Designing a minibinder against NhaX

The binder covered a largely hydrophobic surface of the Paenibacillus stress response protein NhaX, made up of the C-terminal strand, the loop leading into it, a neighboring helix and the N-terminus. All structures and outcomes here came from calculation, with nothing measured at the bench.

Target sequence: MFCRKALLAYDGTDGANLALDKTIELCKLNAGMQVVVLHVNQPEPVAGEAYLVPSVDLLAELDTLAKRTLEQAEIRVAPYAAFTGEIVTDGSPAGAIVSCAEHHECDLIIIGNRGLSGLQKLFLGSVSKQVVQDAPVPVLVVKQ

Starting binder sequence: MPKIIEITFDNEEEAIKKIVEILEEYEKVKKSGEKKEKVPVRLIVDEGGKKREMYIFYYKPKKQ

In the starting model, the third strand of the 64-residue binder paired with the target's Val139 to Lys143, while its first helix lay across the target's Phe2, Lys22, Glu25 and Leu140. Each trial made replacements in the working design, the best up to that point, and was compared with it.

Trial 1. E12Q+L23K changed the binder's first helix, where Glu12 formed a salt bridge with the target's Lys22 and Leu23 packed against the target's Phe2, Leu108 and Pro138. The variant was predicted to bind far worse and was dropped. No reliable pose emerged. Losing an ion pair and putting a charge into a hydrophobic patch were both plausible causes.

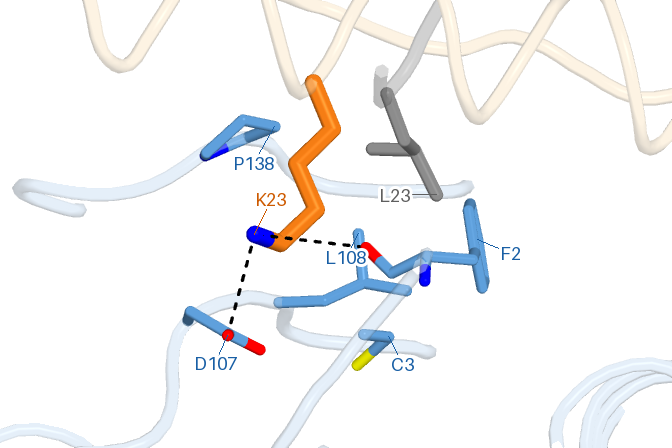
The binder's L23K near the target's Phe2, Leu108 and Pro138, with the old side chain gray, the new one orange and target residues blue. Each close-up shows one of several predicted models, with close polar atoms joined by dashes; only those that persist from model to model count as bonds in the text.

Trial 2. E12R+I56Y replaced the same salt-bridging glutamate and the binder's Ile56, which only grazed the target's Val139 and Leu140. Predicted binding was again far worse, and the model could not place the binder with confidence. Arginine may have repelled the target's Lys22, or tyrosine may have crowded the paired strands.

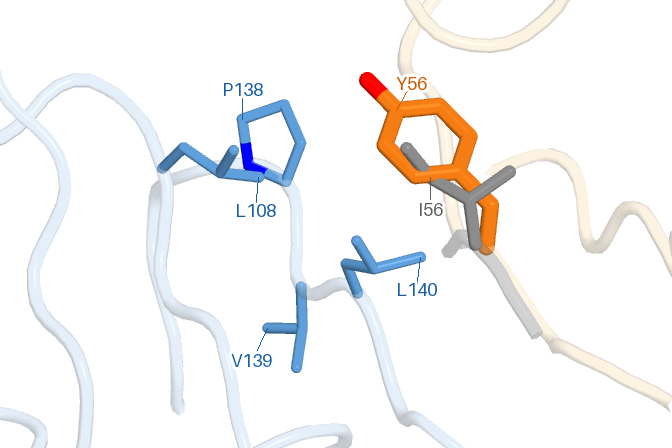
The binder's I56Y beside the target's Pro138, Val139 and Leu140.

Trial 3. I19E+F57I altered the binder's Ile19, which rested on the target's Leu140, and Phe57, whose ring met the target's Phe123, Val132 and Val141 while its backbone bonded to Val139. This pair was predicted to bind worse. Glu19 left Leu140 for a salt bridge with the target's Lys22, and Ile57 kept the backbone bond but packed only on Val132. The new ion pair apparently did not repay the lost hydrophobic contact.

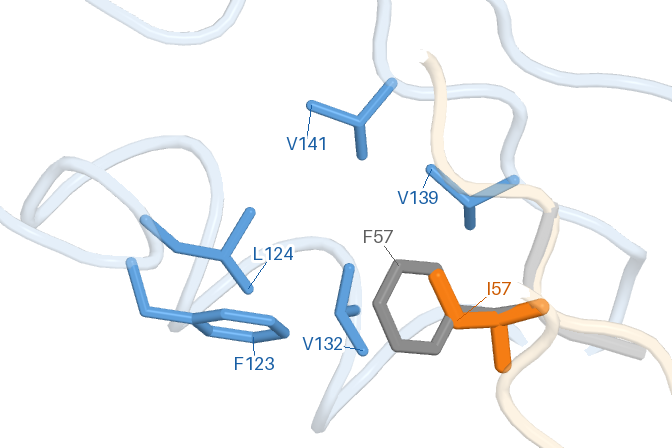
The binder's F57I among the target's Phe123, Val132 and Val141.

Trial 4. L23W+M54W put tryptophans in place of the binder's Leu23, set against the target's Phe2, Leu108 and Pro138, and Met54, set against the target's Lys22, Leu140 and Val142. The prediction was for much worse binding, with no dependable pose. Two bulky rings may have been more than these already occupied sites could hold.

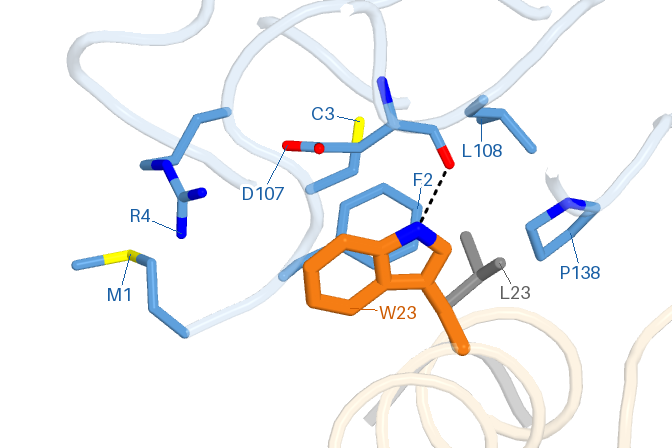
The binder's L23W near the target's Phe2, Leu108 and Pro138.

Trial 5. I56L+Y59W changed the binder's third strand, where Ile56 made only glancing contact and Tyr59 hydrogen-bonded to the backbone of the target's Ala135. The variant was predicted to bind better and became the working design. Leu56 settled on the target's Leu140, and Trp59 traded the hydrogen bond for packing along the target's Pro136, Val137 and Pro138. The binder's Glu27 also reached the target's Phe2. Broader nonpolar contact probably explained the gain, since prolines suit a flat aromatic partner, but either replacement could have supplied it.

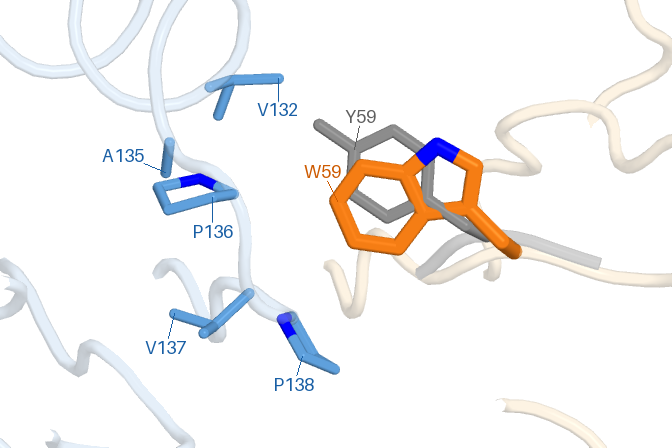
The binder's Y59W along the target's Ala135, Pro136, Val137 and Pro138.

Trial 6. K38E+F57M replaced the binder's Lys38, which hydrogen-bonded to the backbone of the target's Val132, and Phe57, which packed on the target's Phe123, Val132 and Val141. Modelled binding was worse. Glu38, unable to donate that hydrogen bond, found no stable partner, and Met57 retained its backbone bond but packed on Val132 alone. Either loss could have been responsible.

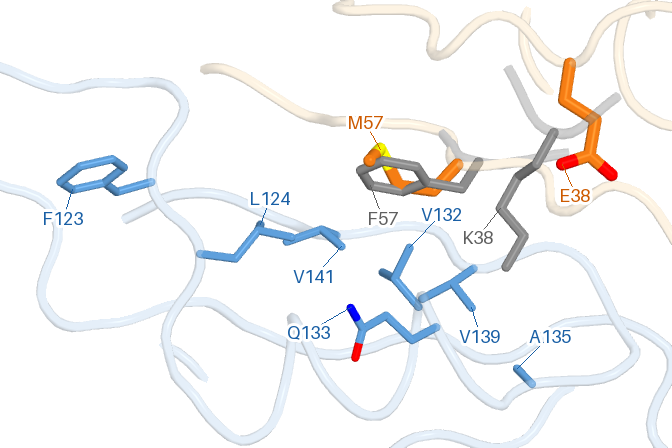
The binder's F57M and K38E near the target's Phe123, Val132 and Val141.

Trial 7. E24A+Y55D changed the binder's Glu24, which lay on the target's Phe2, and Tyr55, which packed on the target's Phe123 and Lys143 and made a backbone bond to Val141. Predicted binding was essentially unchanged, so the working design stood. Ala24 scarcely reached Phe2, while Asp55 kept the backbone bond and formed a salt bridge with Lys143. Both Asp55 and the binder's Phe57 were now clear of Phe123, suggesting that this contact was dispensable or that the ion pair compensated.

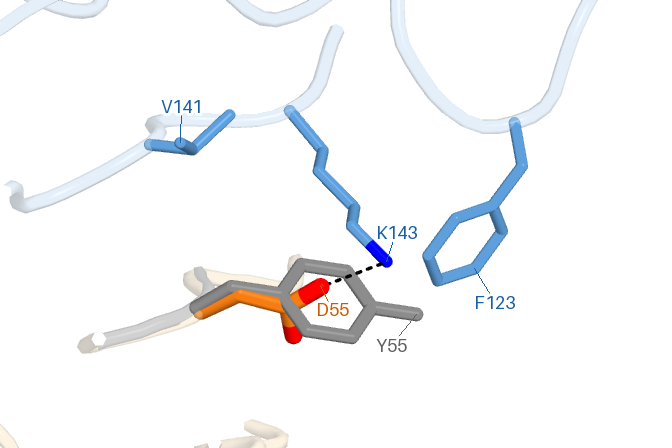
The binder's Y55D beside the target's Phe123, Val141 and Lys143.

Trial 8. I16L+L23W replaced the binder's Ile16, which touched the target's Glu25, and returned to Leu23 in the patch formed by the target's Phe2, Leu108 and Pro138. The design was predicted to bind worse, although Leu16 extended to the target's Leu26 and Leu29. Trp23 picked up the target's Cys3 and Asp107 but left Leu108, and the binder's Trp59 came off Pro138. The larger ring probably fitted the patch less well than leucine, consistent with trial 4.

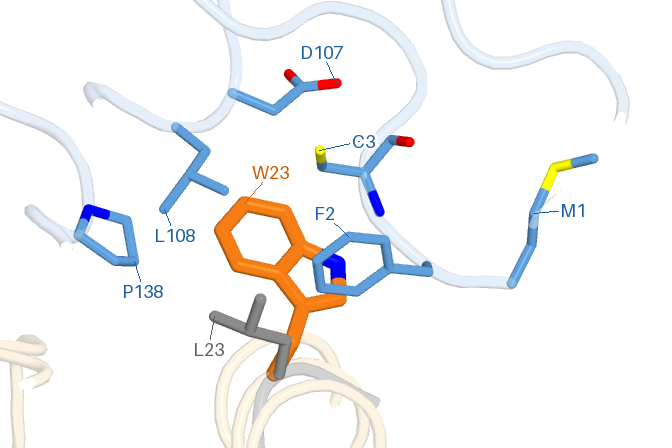
The binder's L23W among the target's Phe2, Cys3, Asp107, Leu108 and Pro138.

Trial 9. E24R+Y58S altered the binder's Glu24 and Tyr58, which rested on the target's Phe2 and Pro138, respectively. The result was predicted to bind about as well as the working design and was not kept. Arg24 and Ser58 each held the old partner. Position 24 thus seemed indifferent to charge, and position 58 seemed not to need a ring.

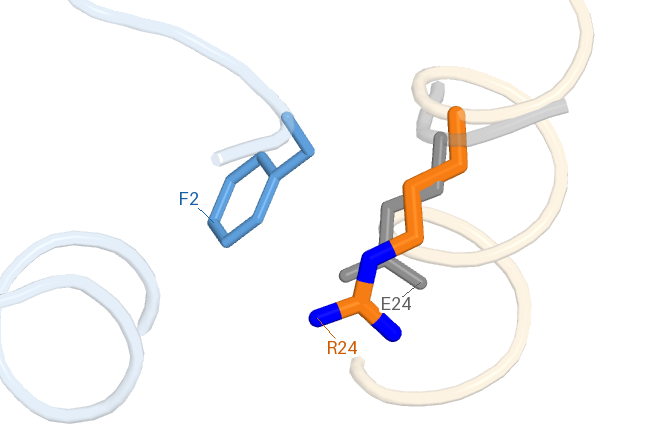
The binder's E24R next to the target's Phe2.

Trial 10. K38S+L56R replaced the binder's Lys38, bonded to the backbone of the target's Val132, and Leu56, seated on the target's Leu140. Worse binding was predicted, and the pose shifted. Ser38 made no lasting contact, while Arg56 packed on the target's Phe123 and made a backbone bond to Val141. The binder's Met54 took over Glu53's backbone bond to the target's Lys143, so the strands appeared to have slipped in register, perhaps to keep arginine off hydrophobic Leu140.

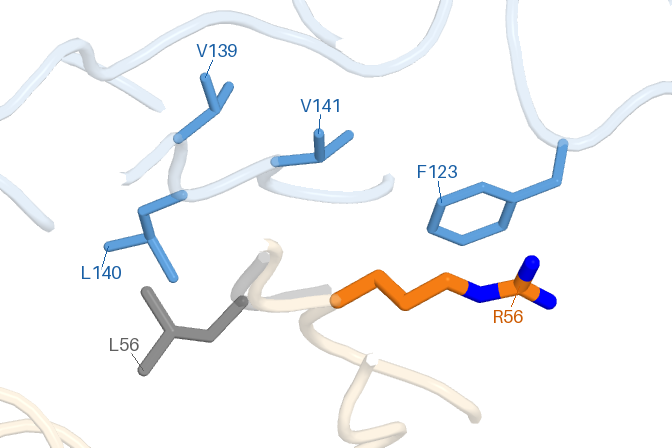
The binder's L56R near the target's Phe123, Leu140 and Val141.

Trial 11. E24K+F57P changed the binder's Glu24, on the target's Phe2, and Phe57, which combined ring packing with a backbone bond to the target's Val139. This variant was predicted to bind far worse. Lys24 only brushed Phe2, and Pro57 kept contact with the target's Val132 but lost the backbone bond. The binder's Tyr58 and Trp59 also lost contacts with the target's prolines. Since position 24 had tolerated alanine and arginine, the likelier cause was proline, which has no amide hydrogen for strand pairing.

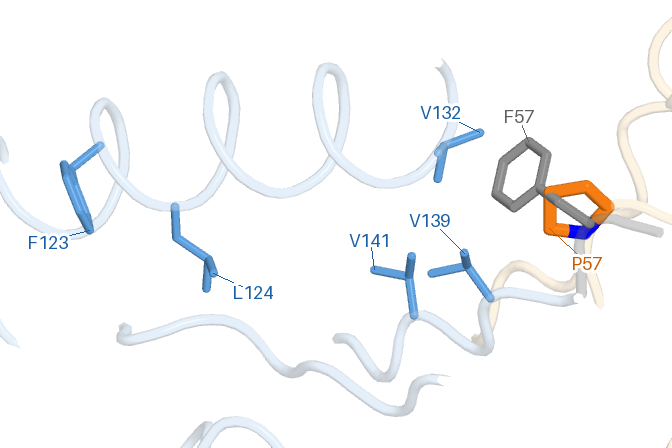
The binder's F57P beside the target's Val132, Val139 and Val141.

Trial 12. E24L+L56F replaced the binder's Glu24 and Leu56, which packed on the target's Phe2 and Leu140, respectively. The computed outcome was worse binding. Leu24 stayed on Phe2 and Phe56 spread over the target's Pro138, Val139 and Leu140, but the binder's Ile16 left the target's Glu25, and its Phe57 left the target's Phe123. A ring at position 56 may have wedged the surfaces apart, as tyrosine may have done in trial 2.

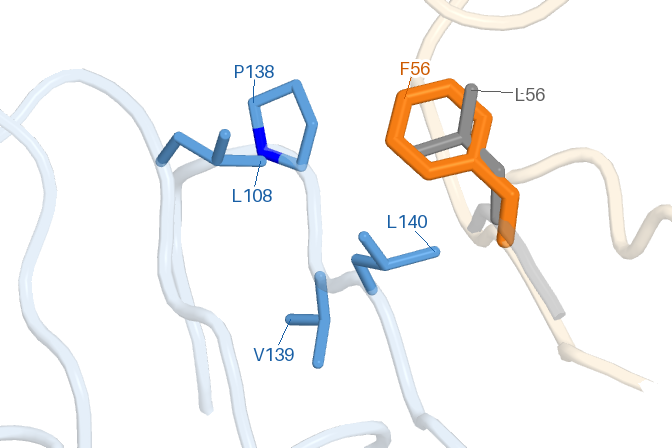
The binder's L56F against the target's Pro138, Val139 and Leu140.

Trial 13. V20A+F57Y changed the binder's Val20, which touched the target's Phe2, and Phe57, over the target's Phe123, Val132 and Val141. Predicted to bind better, this became the working design. Ala20 still met Phe2, and the binder's Ile16 gained the target's Leu26. Tyr57 kept both valines and the backbone bond to Val139, though not Phe123. The smaller alanine may have let the helix settle closer, but the contacts did not show which replacement helped.

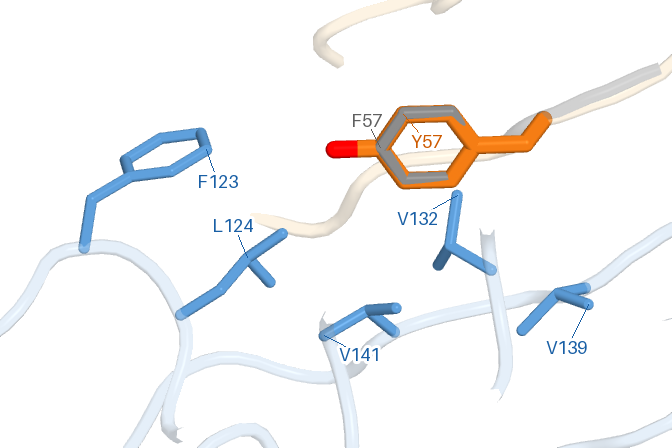
The binder's F57Y among the target's Phe123, Val132, Val139 and Val141.

Trial 14. K17E+E34L altered the binder's Lys17, which just reached the target's Leu29, and Glu34, a loop residue with no consistent target contact. Predicted binding stayed about level, and neither replacement was kept. Glu17 and Leu34 remained as peripheral as their predecessors, which probably explained the lack of effect. The binder's Glu53 lost a salt bridge to the target's Lys143 at no evident cost.

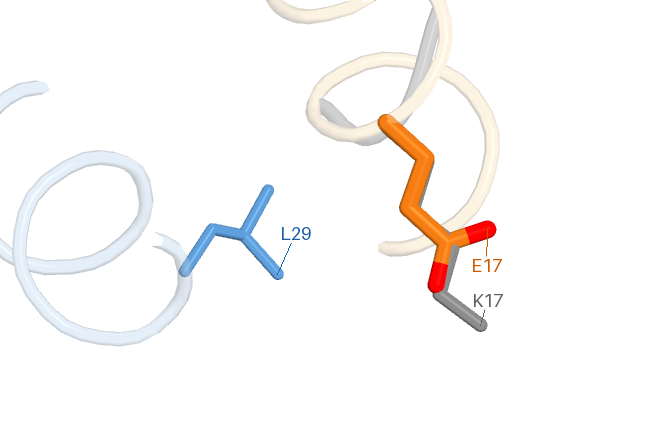
The binder's K17E near the target's Leu29.

Trial 15. E53D+Y57N replaced the binder's Glu53, which held the target's Lys143 through packing, a backbone bond and a salt bridge, and Tyr57, which covered the target's Val132 and Val141. The pair was predicted to bind much worse. Both backbone bonds survived, but Asp53 lost the salt bridge and Asn57 lost Val141. As that bridge had seemed expendable in trial 14, a small polar residue on the hydrophobic valines was the more probable cause.

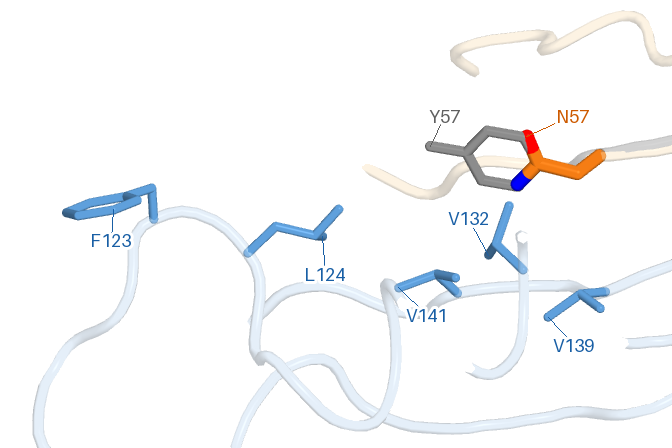
The binder's Y57N near the target's Val132, Val139 and Val141.

Trial 16. Y57V+W59Y shrank the binder's Tyr57, on the target's Val132 and Val141, and Trp59, on the target's Pro136, Val137 and Pro138. The model predicted worse binding. Val57 fell short of Val141, and Tyr59 regained the hydrogen bond to the target's Ala135 and kept Val137 but left both prolines. Reduced nonpolar coverage at either position could have accounted for the decline.

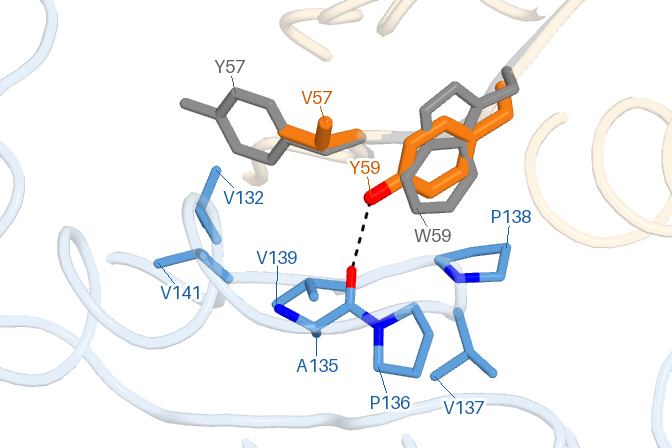
The binder's Y57V and W59Y near the target's Val132, Val141 and Pro136 to Pro138.

Trial 17. K28R+P40L changed the binder's Lys28, in the first helix, and Pro40, in the second strand, neither of which steadily touched the target. The variant was predicted to bind better and became the working design. Arg28 and Leu40 made no steady target contact either, so the interface did not explain the gain. Removing a proline from a strand may have firmed up the binder's own fold.

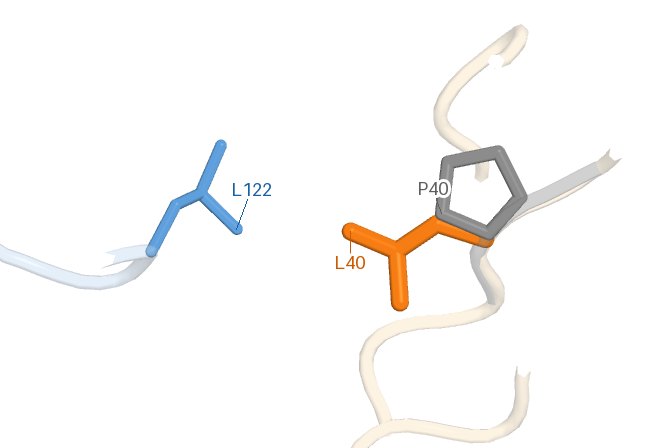
The binder's P40L, shown with the target's Leu122.

The best design overall carried V20A+K28R+P40L+I56L+F57Y+Y59W. It was predicted to bind far better than the starting design, with a confidently modelled interface.

Final binder sequence: MPKIIEITFDNEEEAIKKIAEILEEYERVKKSGEKKEKVLVRLIVDEGGKKREMYLYYWKPKKQ

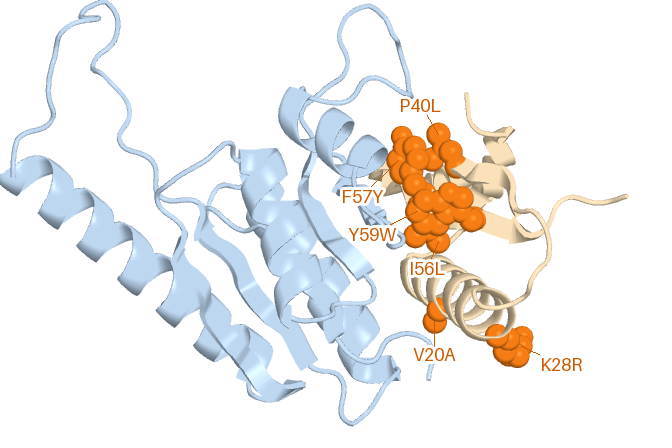
The final complex, with the target pale blue, the binder pale orange and side chains that differ from the start as orange spheres.

Taken together, the predictions favored a binder strand paired with the target's Val139, Val141 and Lys143 through binder positions 57, 55 and 53. Position 57 did best with an aromatic ring spanning the target's Val132 and Val141, since every nonaromatic replacement there lost Val141 and belonged to a design predicted to bind worse. The preferred neighbors were Leu56 on the target's Leu140 and Trp59 along the target's Pro136 to Pro138. In the binder's helix, the models favored Leu23 against the target's Phe2, Leu108 and Pro138, hydrophobic Ile19 on Leu140 and acidic Glu12 beside the target's Lys22, with a small residue sufficient at position 20. The binder's Lys38, bonded to the backbone of the target's Val132, also appeared worth keeping, while binder positions 17, 24, 34, 55 and 58 tolerated quite different side chains. Because replacements always came in pairs, each of these preferences remained an inference. The predictions argued against proline in the pairing strand, charge at the hydrophobic positions 19, 23 and 56, large rings at 23 and 56, and small or polar nonaromatic residues at 57.